# Side-chain swaps in a minibinder against VicR

VicR is an OmpR-family response regulator from a bacterial two-component system. The site addressed by this 64-residue minibinder consisted of helical surface and adjoining loops, mixing hydrophobic and charged side chains.

Target sequence: MKILIVEDDGAIVELVSLCLRVSWPDSRIVFTGLAQEGIELADKENPDLIILDLGLPDKSGLEMLKEVRAHSSVPVIILTVRDEESDVVRGLELGADDYITKPFRQMEFVSRAKALLRRQRAGDSGSPISLGQFHFSASRRQITCGEQSVKLTTTEGKMLYCLAQNMGKPVSHNDLSMSIWGEIPADAANSIRVHMRNLRQKLGAIGMQGSIMTKSGTGYLIKK

Starting binder: MSYVERVRELVKNAKGKDPEEVFREYIEIMDELIAAGQPQEEYKKGREIYDDYWIKAWKERVKQ

Computed backbone of the complex, before any changes:
Amino acid sequence: MKILIVEDDGAIVELVSLCLRVSWPDSRIVFTGLAQEGIELADKENPDLIILDLGLPDKSGLEMLKEVRAHSSVPVIILTVRDEESDVVRGLELGADDYITKPFRQMEFVSRAKALLRRQRAGDSGSPISLGQFHFSASRRQITCGEQSVKLTTTEGKMLYCLAQNMGKPVSHNDLSMSIWGEIPADAANSIRVHMRNLRQKLGAIGMQGSIMTKSGTGYLIKK
Amino acid sequence: MSYVERVRELVKNAKGKDPEEVFREYIEIMDELIAAGQPQEEYKKGREIYDDYWIKAWKERVKQ
């Protein structure tokens, strides 16, 4: 397992690395303080997880995220000093799987990284899940219909898996949070709303428009 | 001594210790807590104590 840290503060790299080494002793950690080198390393090293600071000295971490998302669904956690919702919401809209504000709580960070790194089986049977004429592969995080397909981020795949396992029944924000992150983050409802918008756009692009319904005050459901 | 009190004692004596070793000791305590079938509330208390210590250690090391 290989983890890329893109962060220009050496003390923060050391603290994040400590969390990762203890939690995943066999992991290889690659790091850089520059967004441009981060883009190159994301391609060259093919990491299993990217920890990404937004405030990098050469360019915005959001620019790196855009470049990575052009051809990769690798799990990305944004780790930022900013608690401004606009920057964090923007990062989630661009396809980050999660965001965490610095200073971070160590076990919260470890739990959320662990959830993103946890391999998702295609249901308990290992087969794609049928959603009408569409087939969802949880392990590949992909939805297909005939010749059309769309790739999902880790967070989007976990959300859809949870909804598909409860087809026709509302799933609460708390239950979605537990399925995605193994906990209920402080801004879970906002984060889920952004991820759900991204997921709906992807589903619409392949003809699954309107398949996920918002149930006000309750949560979300996917239609039978 | 309860598992939560063991975490308190660990973080109280953490000064001058290798942060990685403190984390490993915390993990051992919490693994025992889980194996003993302790209530979820005890797990949350121990985690909160340790994470509060970690935030203080972060602020001392990063200075921002």

In the starting model, the binder's second and third helices lay against VicR's helical residues Ile12, Leu15, Leu18, Val22, Gln106 and Met107, and against its loop from Lys102 to Arg105. All structures and binding effects here were computed from modelled interfaces, and none was measured. Each candidate was compared with the parent sequence, meaning the best design up to that point.

## 1. I55L

Binder Ile55, in helix 3, rested against target Pro103 and Arg105. With leucine there, predicted binding was unchanged, and the parent sequence stayed. Leucine touched the same residues, as might be expected of an aliphatic side chain of equal size.

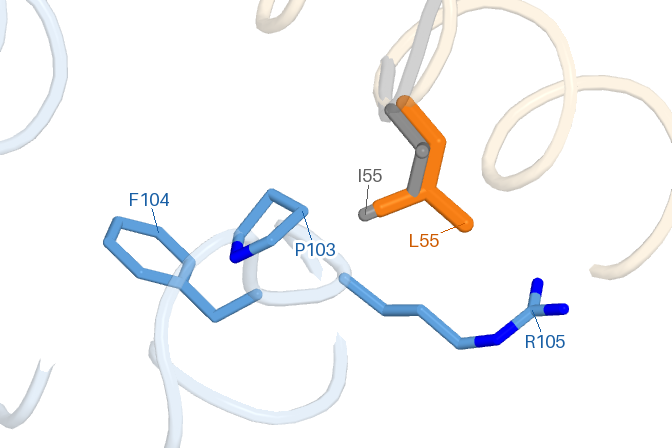
I55L beside target Pro103, Phe104 and Arg105, with the old side chain gray, the new one orange and target residues blue. Each close-up shows one of several predicted models, with close polar atoms joined by dashes; the text counts only contacts that most of the models share.

## 2. L33M

Leu33, in binder helix 2, had no consistent contact with VicR. Methionine increased predicted affinity, and L33M entered the parent sequence. Met33 also stayed clear of the target, so contacts did not explain the gain; an effect on the binder's own packing is possible.

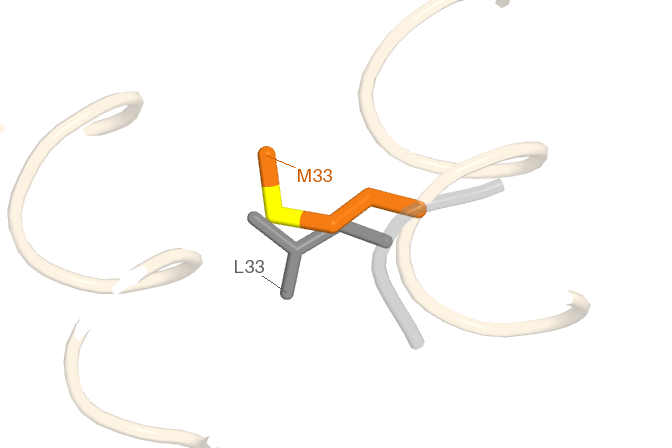
L33M, with no target residue near enough to draw.

## 3. R61D

Arg61, late in binder helix 3, formed a salt bridge with target Glu14 and touched Leu15. Aspartate brought a large predicted loss and was dropped. The complex could not be modelled reliably, but a negative charge facing Glu14 would probably turn attraction into repulsion.

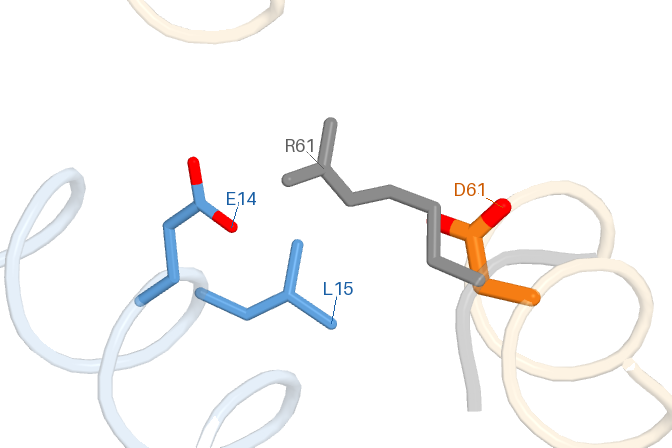
R61D laid onto the parent's pose, near target Glu14 and Leu15.

## 4. I55W

In the current parent, binder Ile55 met target Pro103, Phe104 and Arg105. Predicted affinity was far lower with tryptophan, so isoleucine stayed. No dependable binding arrangement emerged. The indole may have been too bulky for a space that accepted leucine.

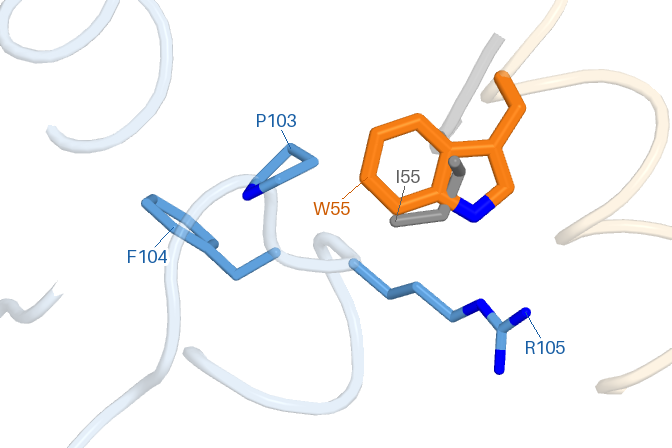
I55W beside target Pro103, Phe104 and Arg105.

## 5. I55Q

Glutamine next replaced binder Ile55 against the same three target loop residues. The swap was predicted to diminish binding sharply and was discarded. The binder's placement became uncertain. Since glutamine is fairly close to leucine in size, its polar amide was the likelier problem.

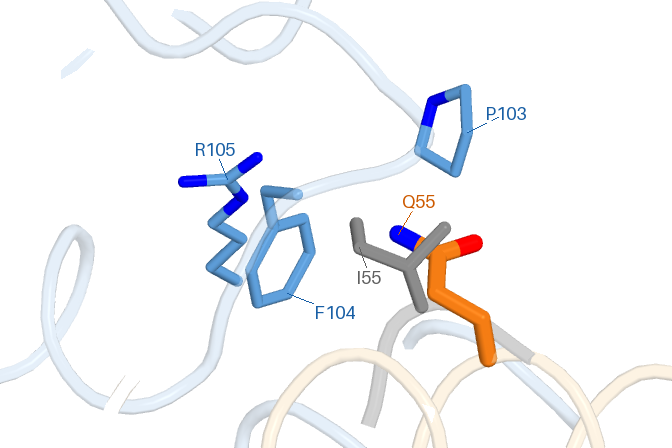
I55Q beside target Pro103, Phe104 and Arg105.

## 6. F23V

Phe23, in binder helix 2, contacted target Cys19, Val22, Gln106 and Met107. Valine reduced predicted binding and was not kept. It touched Leu18, Val22 and Gln106 but no longer reached Cys19 or Met107, suggesting that it underfilled this largely hydrophobic patch.

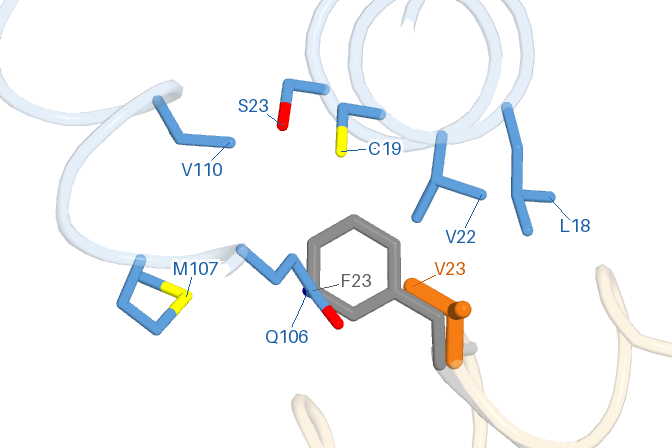
F23V among target residues including Leu18, Cys19, Val22, Gln106 and Met107.

## 7. D51L

Binder Asp51, in helix 3, lay against target Arg105 and formed a salt bridge with it. Predicted affinity decreased steeply with leucine, and the candidate was set aside. Its model was too uncertain to show contacts, but leaving Arg105 without its acidic partner is a plausible cause.

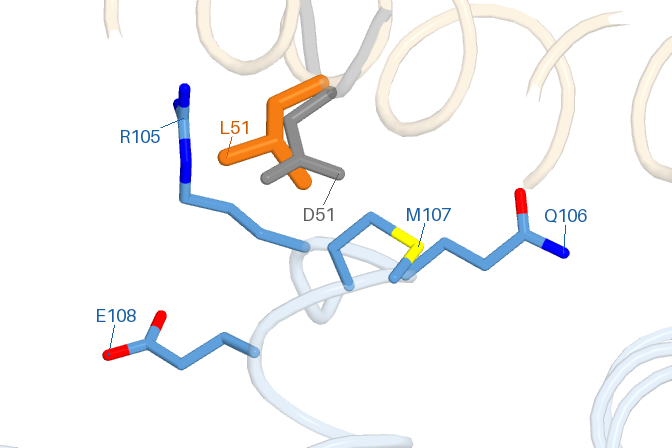
D51L laid onto the parent's pose, near target Arg105, Gln106, Met107 and Glu108.

## 8. W58Y

Trp58, in binder helix 3, spanned target Ile12, Leu15, Lys102, Pro103 and Phe104. Tyrosine gave a predicted gain and was carried forward alongside L33M. It retained only Leu15, Pro103 and Phe104, while binder Phe23 picked up target Val110. The smaller ring may have let the binder settle more snugly.

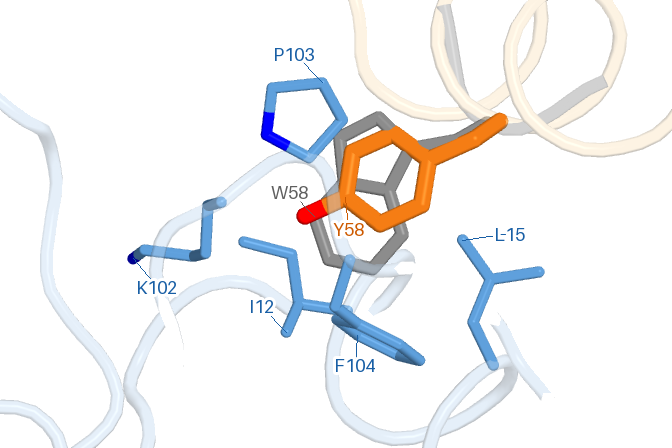
W58Y among target Ile12, Leu15, Lys102, Pro103 and Phe104.

## 9. R47K

Binder Arg47, in helix 3, only grazed target Glu108 and Glu183 in the current parent. Lysine was predicted to boost binding, so R47K joined L33M and W58Y. Lys47 sat near target Arg105, another positive charge, and the contacts offered no explanation for the gain.

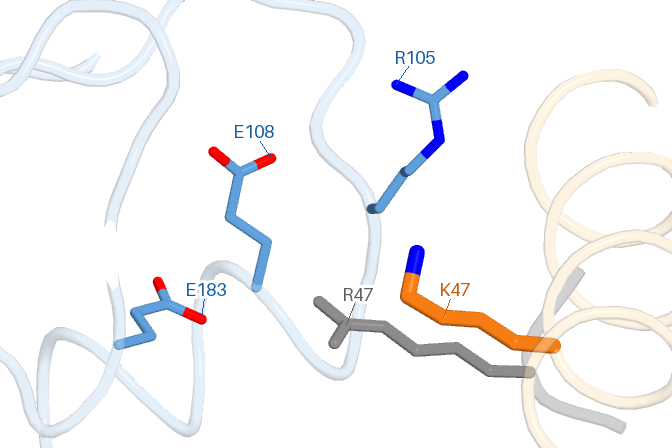
R47K near target Arg105, Glu108 and Glu183.

## 10. R24F

Arg24, in binder helix 2, leaned on target Val22. Phenylalanine greatly reduced predicted binding and was rejected. The modelled placement was unreliable, leaving the cause unclear. Arginine can offer a nonpolar stem while its tip stays in water, which a rigid ring may have failed to imitate.

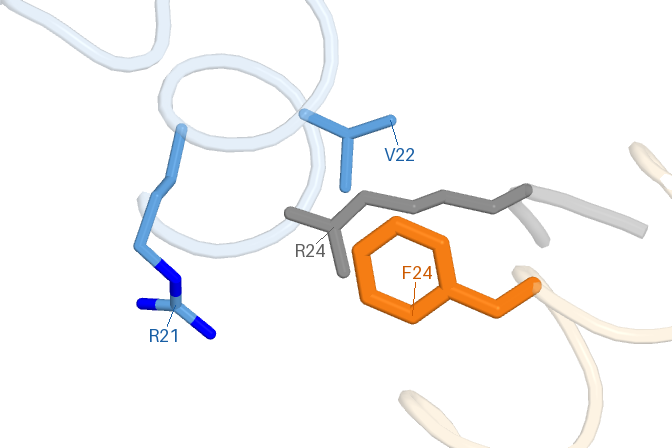
R24F beside target Arg21 and Val22.

## 11. I55D

Aspartate replaced binder Ile55, which touched target Pro103 and Arg105. The result was a large predicted loss, and the parent sequence stood. No trustworthy complex was obtained. Despite the nearby arginine, this position seemed to need nonpolar contact, consistent with the leucine and glutamine results.

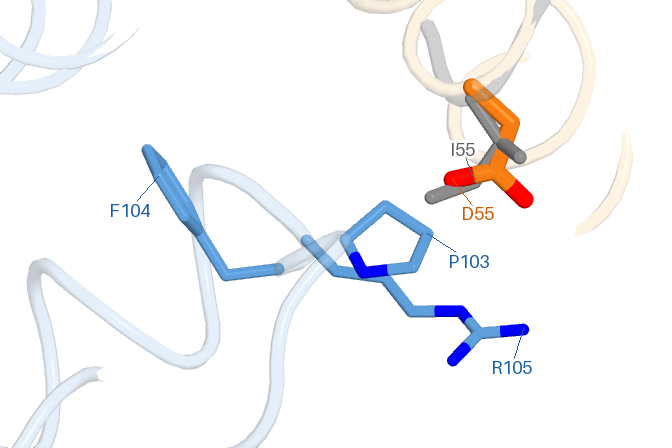
I55D laid onto the parent's pose, near target Pro103, Phe104 and Arg105.

## 12. K63S

Lys63, in the binder's C-terminal tail, made no lasting contact with VicR. Serine left predicted affinity essentially unchanged and was not adopted. It too remained off the interface, which probably explains the lack of effect.

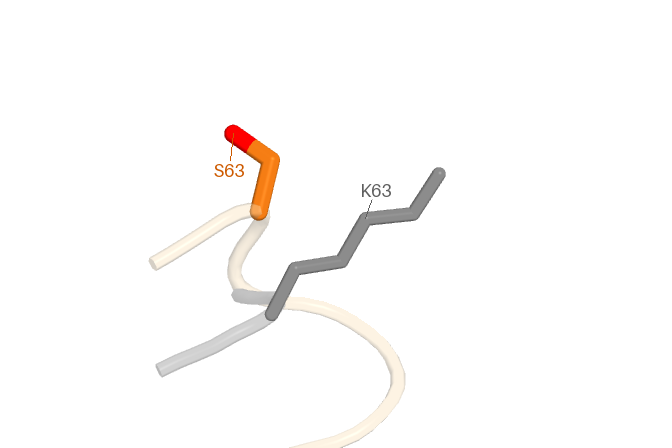
K63S, with no target residue within drawing range.

## 13. F23W

By now binder Phe23 touched target Leu18, Val22, Gln106, Met107 and Val110. With tryptophan, predicted affinity was much lower, and phenylalanine stayed.

Trp23 lost Leu18 and Val110. Binder Pro19, Arg24 and Ile27 also parted from target Leu18, Val22 and Met107, respectively, although binder Trp54 gained Leu18, Cys19 and Phe104. The larger ring probably pushed helix 2 away. Together with valine, it suggested a close size requirement.

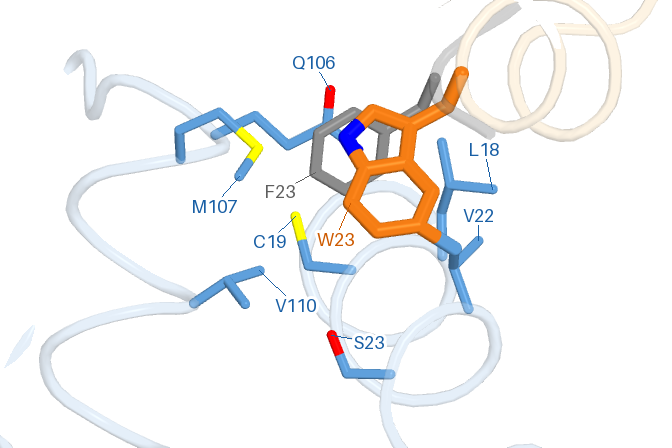
F23W among target residues including Leu18, Val22, Gln106, Met107 and Val110.

## 14. D52E

Asp52, in binder helix 3, did not consistently touch the target. Predicted binding was about the same with glutamate, so the parent sequence was retained. Glu52 kept the negative charge and likewise found no partner on VicR.

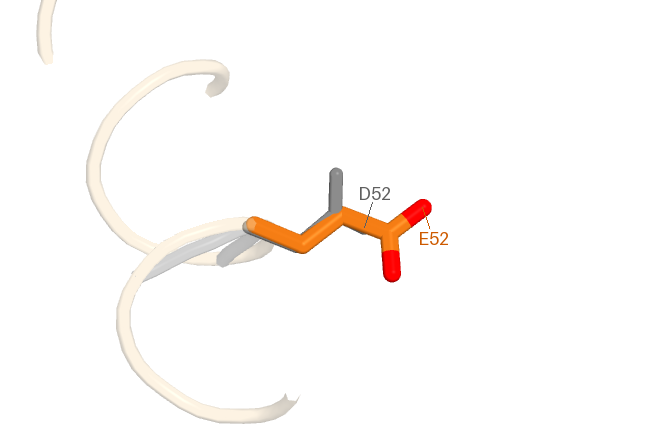
D52E, with no target residue close enough to appear.

## 15. Y58H

Binder Tyr58 lay against target Leu15, Pro103 and Phe104. Histidine was predicted to diminish binding severely and was discarded. The binder could not be placed with confidence. Imidazole was perhaps too small and polar for a patch that accommodated tryptophan and favored tyrosine.

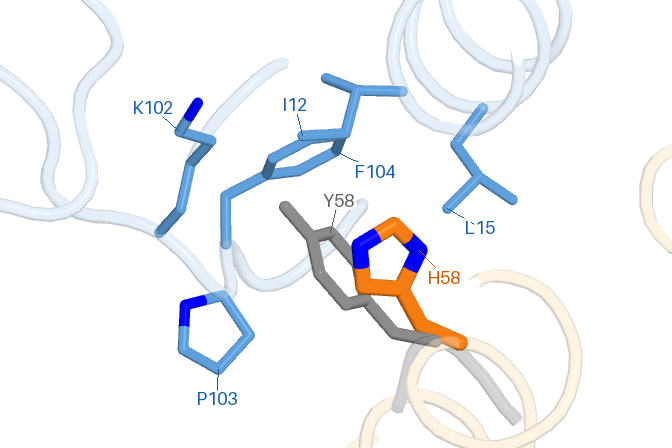
Y58H laid onto the parent's pose, near target Ile12, Leu15, Lys102, Pro103 and Phe104.

## 16. P19V

Pro19, at the start of binder helix 2, touched target Leu18. Predicted affinity decreased with valine, and proline stayed. Val19 still met Leu18, but binder Phe23 lost that contact, while binder Trp54 gained Leu18, Cys19 and Phe104. Proline may have held the helix start in a shape that seated Phe23 well.

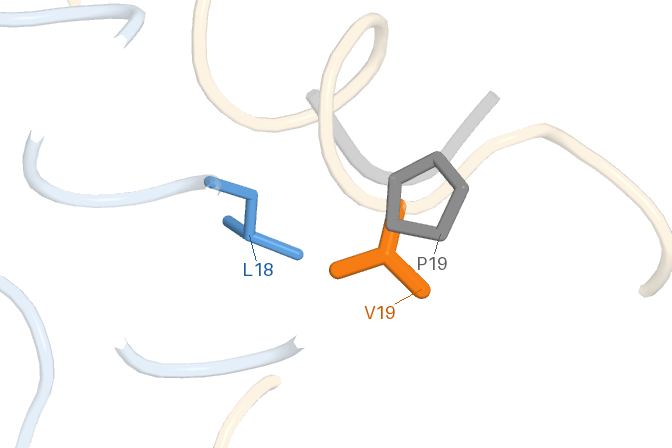
P19V beside target Leu18.

## 17. K47P

Binder Lys47 sat close to the like charge of target Arg105. Proline produced a large predicted loss and was not kept. Pro47 had no regular target contact, though binder Trp54 gained Leu18 and Phe104. Proline lacks a backbone amide hydrogen, so it probably disturbed helix 3, outweighing any relief from charge repulsion.

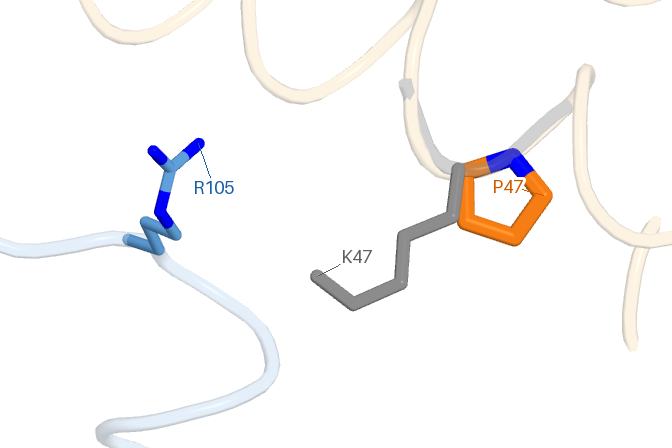
K47P near target Arg105.

## 18. R61Q

In this parent, binder Arg61 only brushed target Ala11 and Leu15. Predicted affinity was lower with glutamine, and arginine stayed. Gln61 hydrogen-bonded to Glu14 and touched Leu15, and binder Trp54 gained Phe104, so the contacts did not account for the loss. The milder decline than with aspartate would fit a preference for positive charge near Glu14.

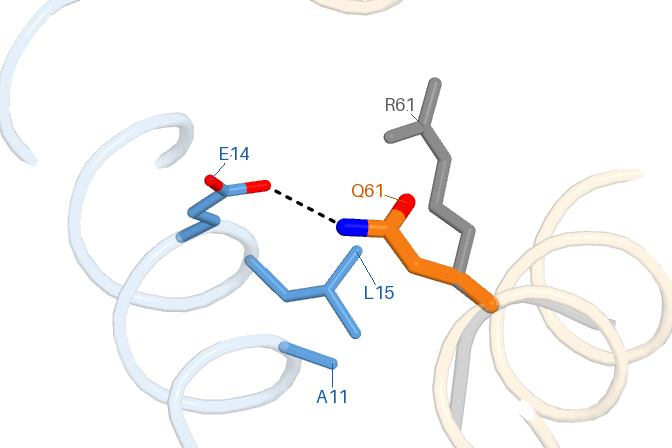
R61Q near target Ala11, Glu14 and Leu15.

## The resulting design

The best design carried L33M+R47K+W58Y. Its predicted affinity was far higher than that of the starting binder, and its interface was modelled with confidence. Of the retained swaps, only W58Y lay in the hydrophobic contact surface.

Final binder: MSYVERVRELVKNAKGKDPEEVFREYIEIMDEMIAAGQPQEEYKKGKEIYDDYWIKAYKERVKQ

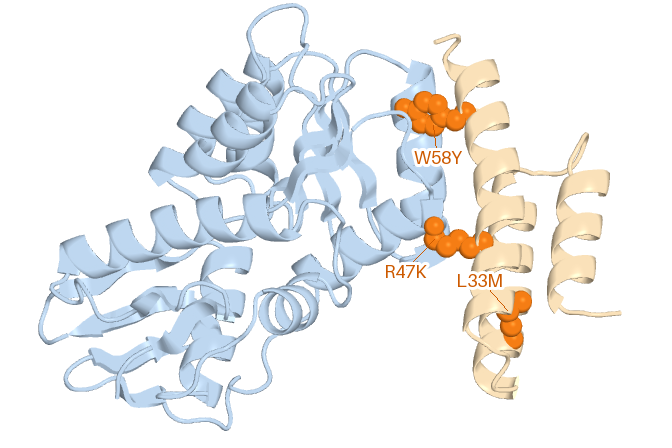
The final complex, with VicR pale blue, the binder pale orange and the side chains that differ from the start shown as orange spheres.

## What the predictions favored against VicR

On binder helix 2, the predictions favored phenylalanine at 23, fitted among target Leu18, Val22, Gln106, Met107 and Val110, over a smaller or larger side chain. Pro19 and Arg24 were each preferred to the one alternative tried. Binder Glu20 formed a salt bridge with target Arg21, and Tyr26 and Ile27 covered target Met107, though these positions were never varied.

On helix 3, the models favored an acid at 51 facing target Arg105, isoleucine or leucine at 55 against Pro103 and Arg105, and tyrosine at 58 against Leu15, Pro103 and Phe104. Arginine was preferred at 61, near target Glu14. Binder Tyr50 and Trp54, also untested, hydrogen-bonded to target Gln106 and the Phe104 backbone, respectively. Met33 and Lys47 improved predicted binding for reasons the contacts did not reveal.

The predictions argued most strongly against tryptophan at 23 or 55, polar residues at 55, histidine at 58, phenylalanine at 24, leucine at 51, an acid at 61 and proline at 47. Added contacts alone were a poor guide, since several candidates gave binder Trp54 more partners while predicted affinity fell.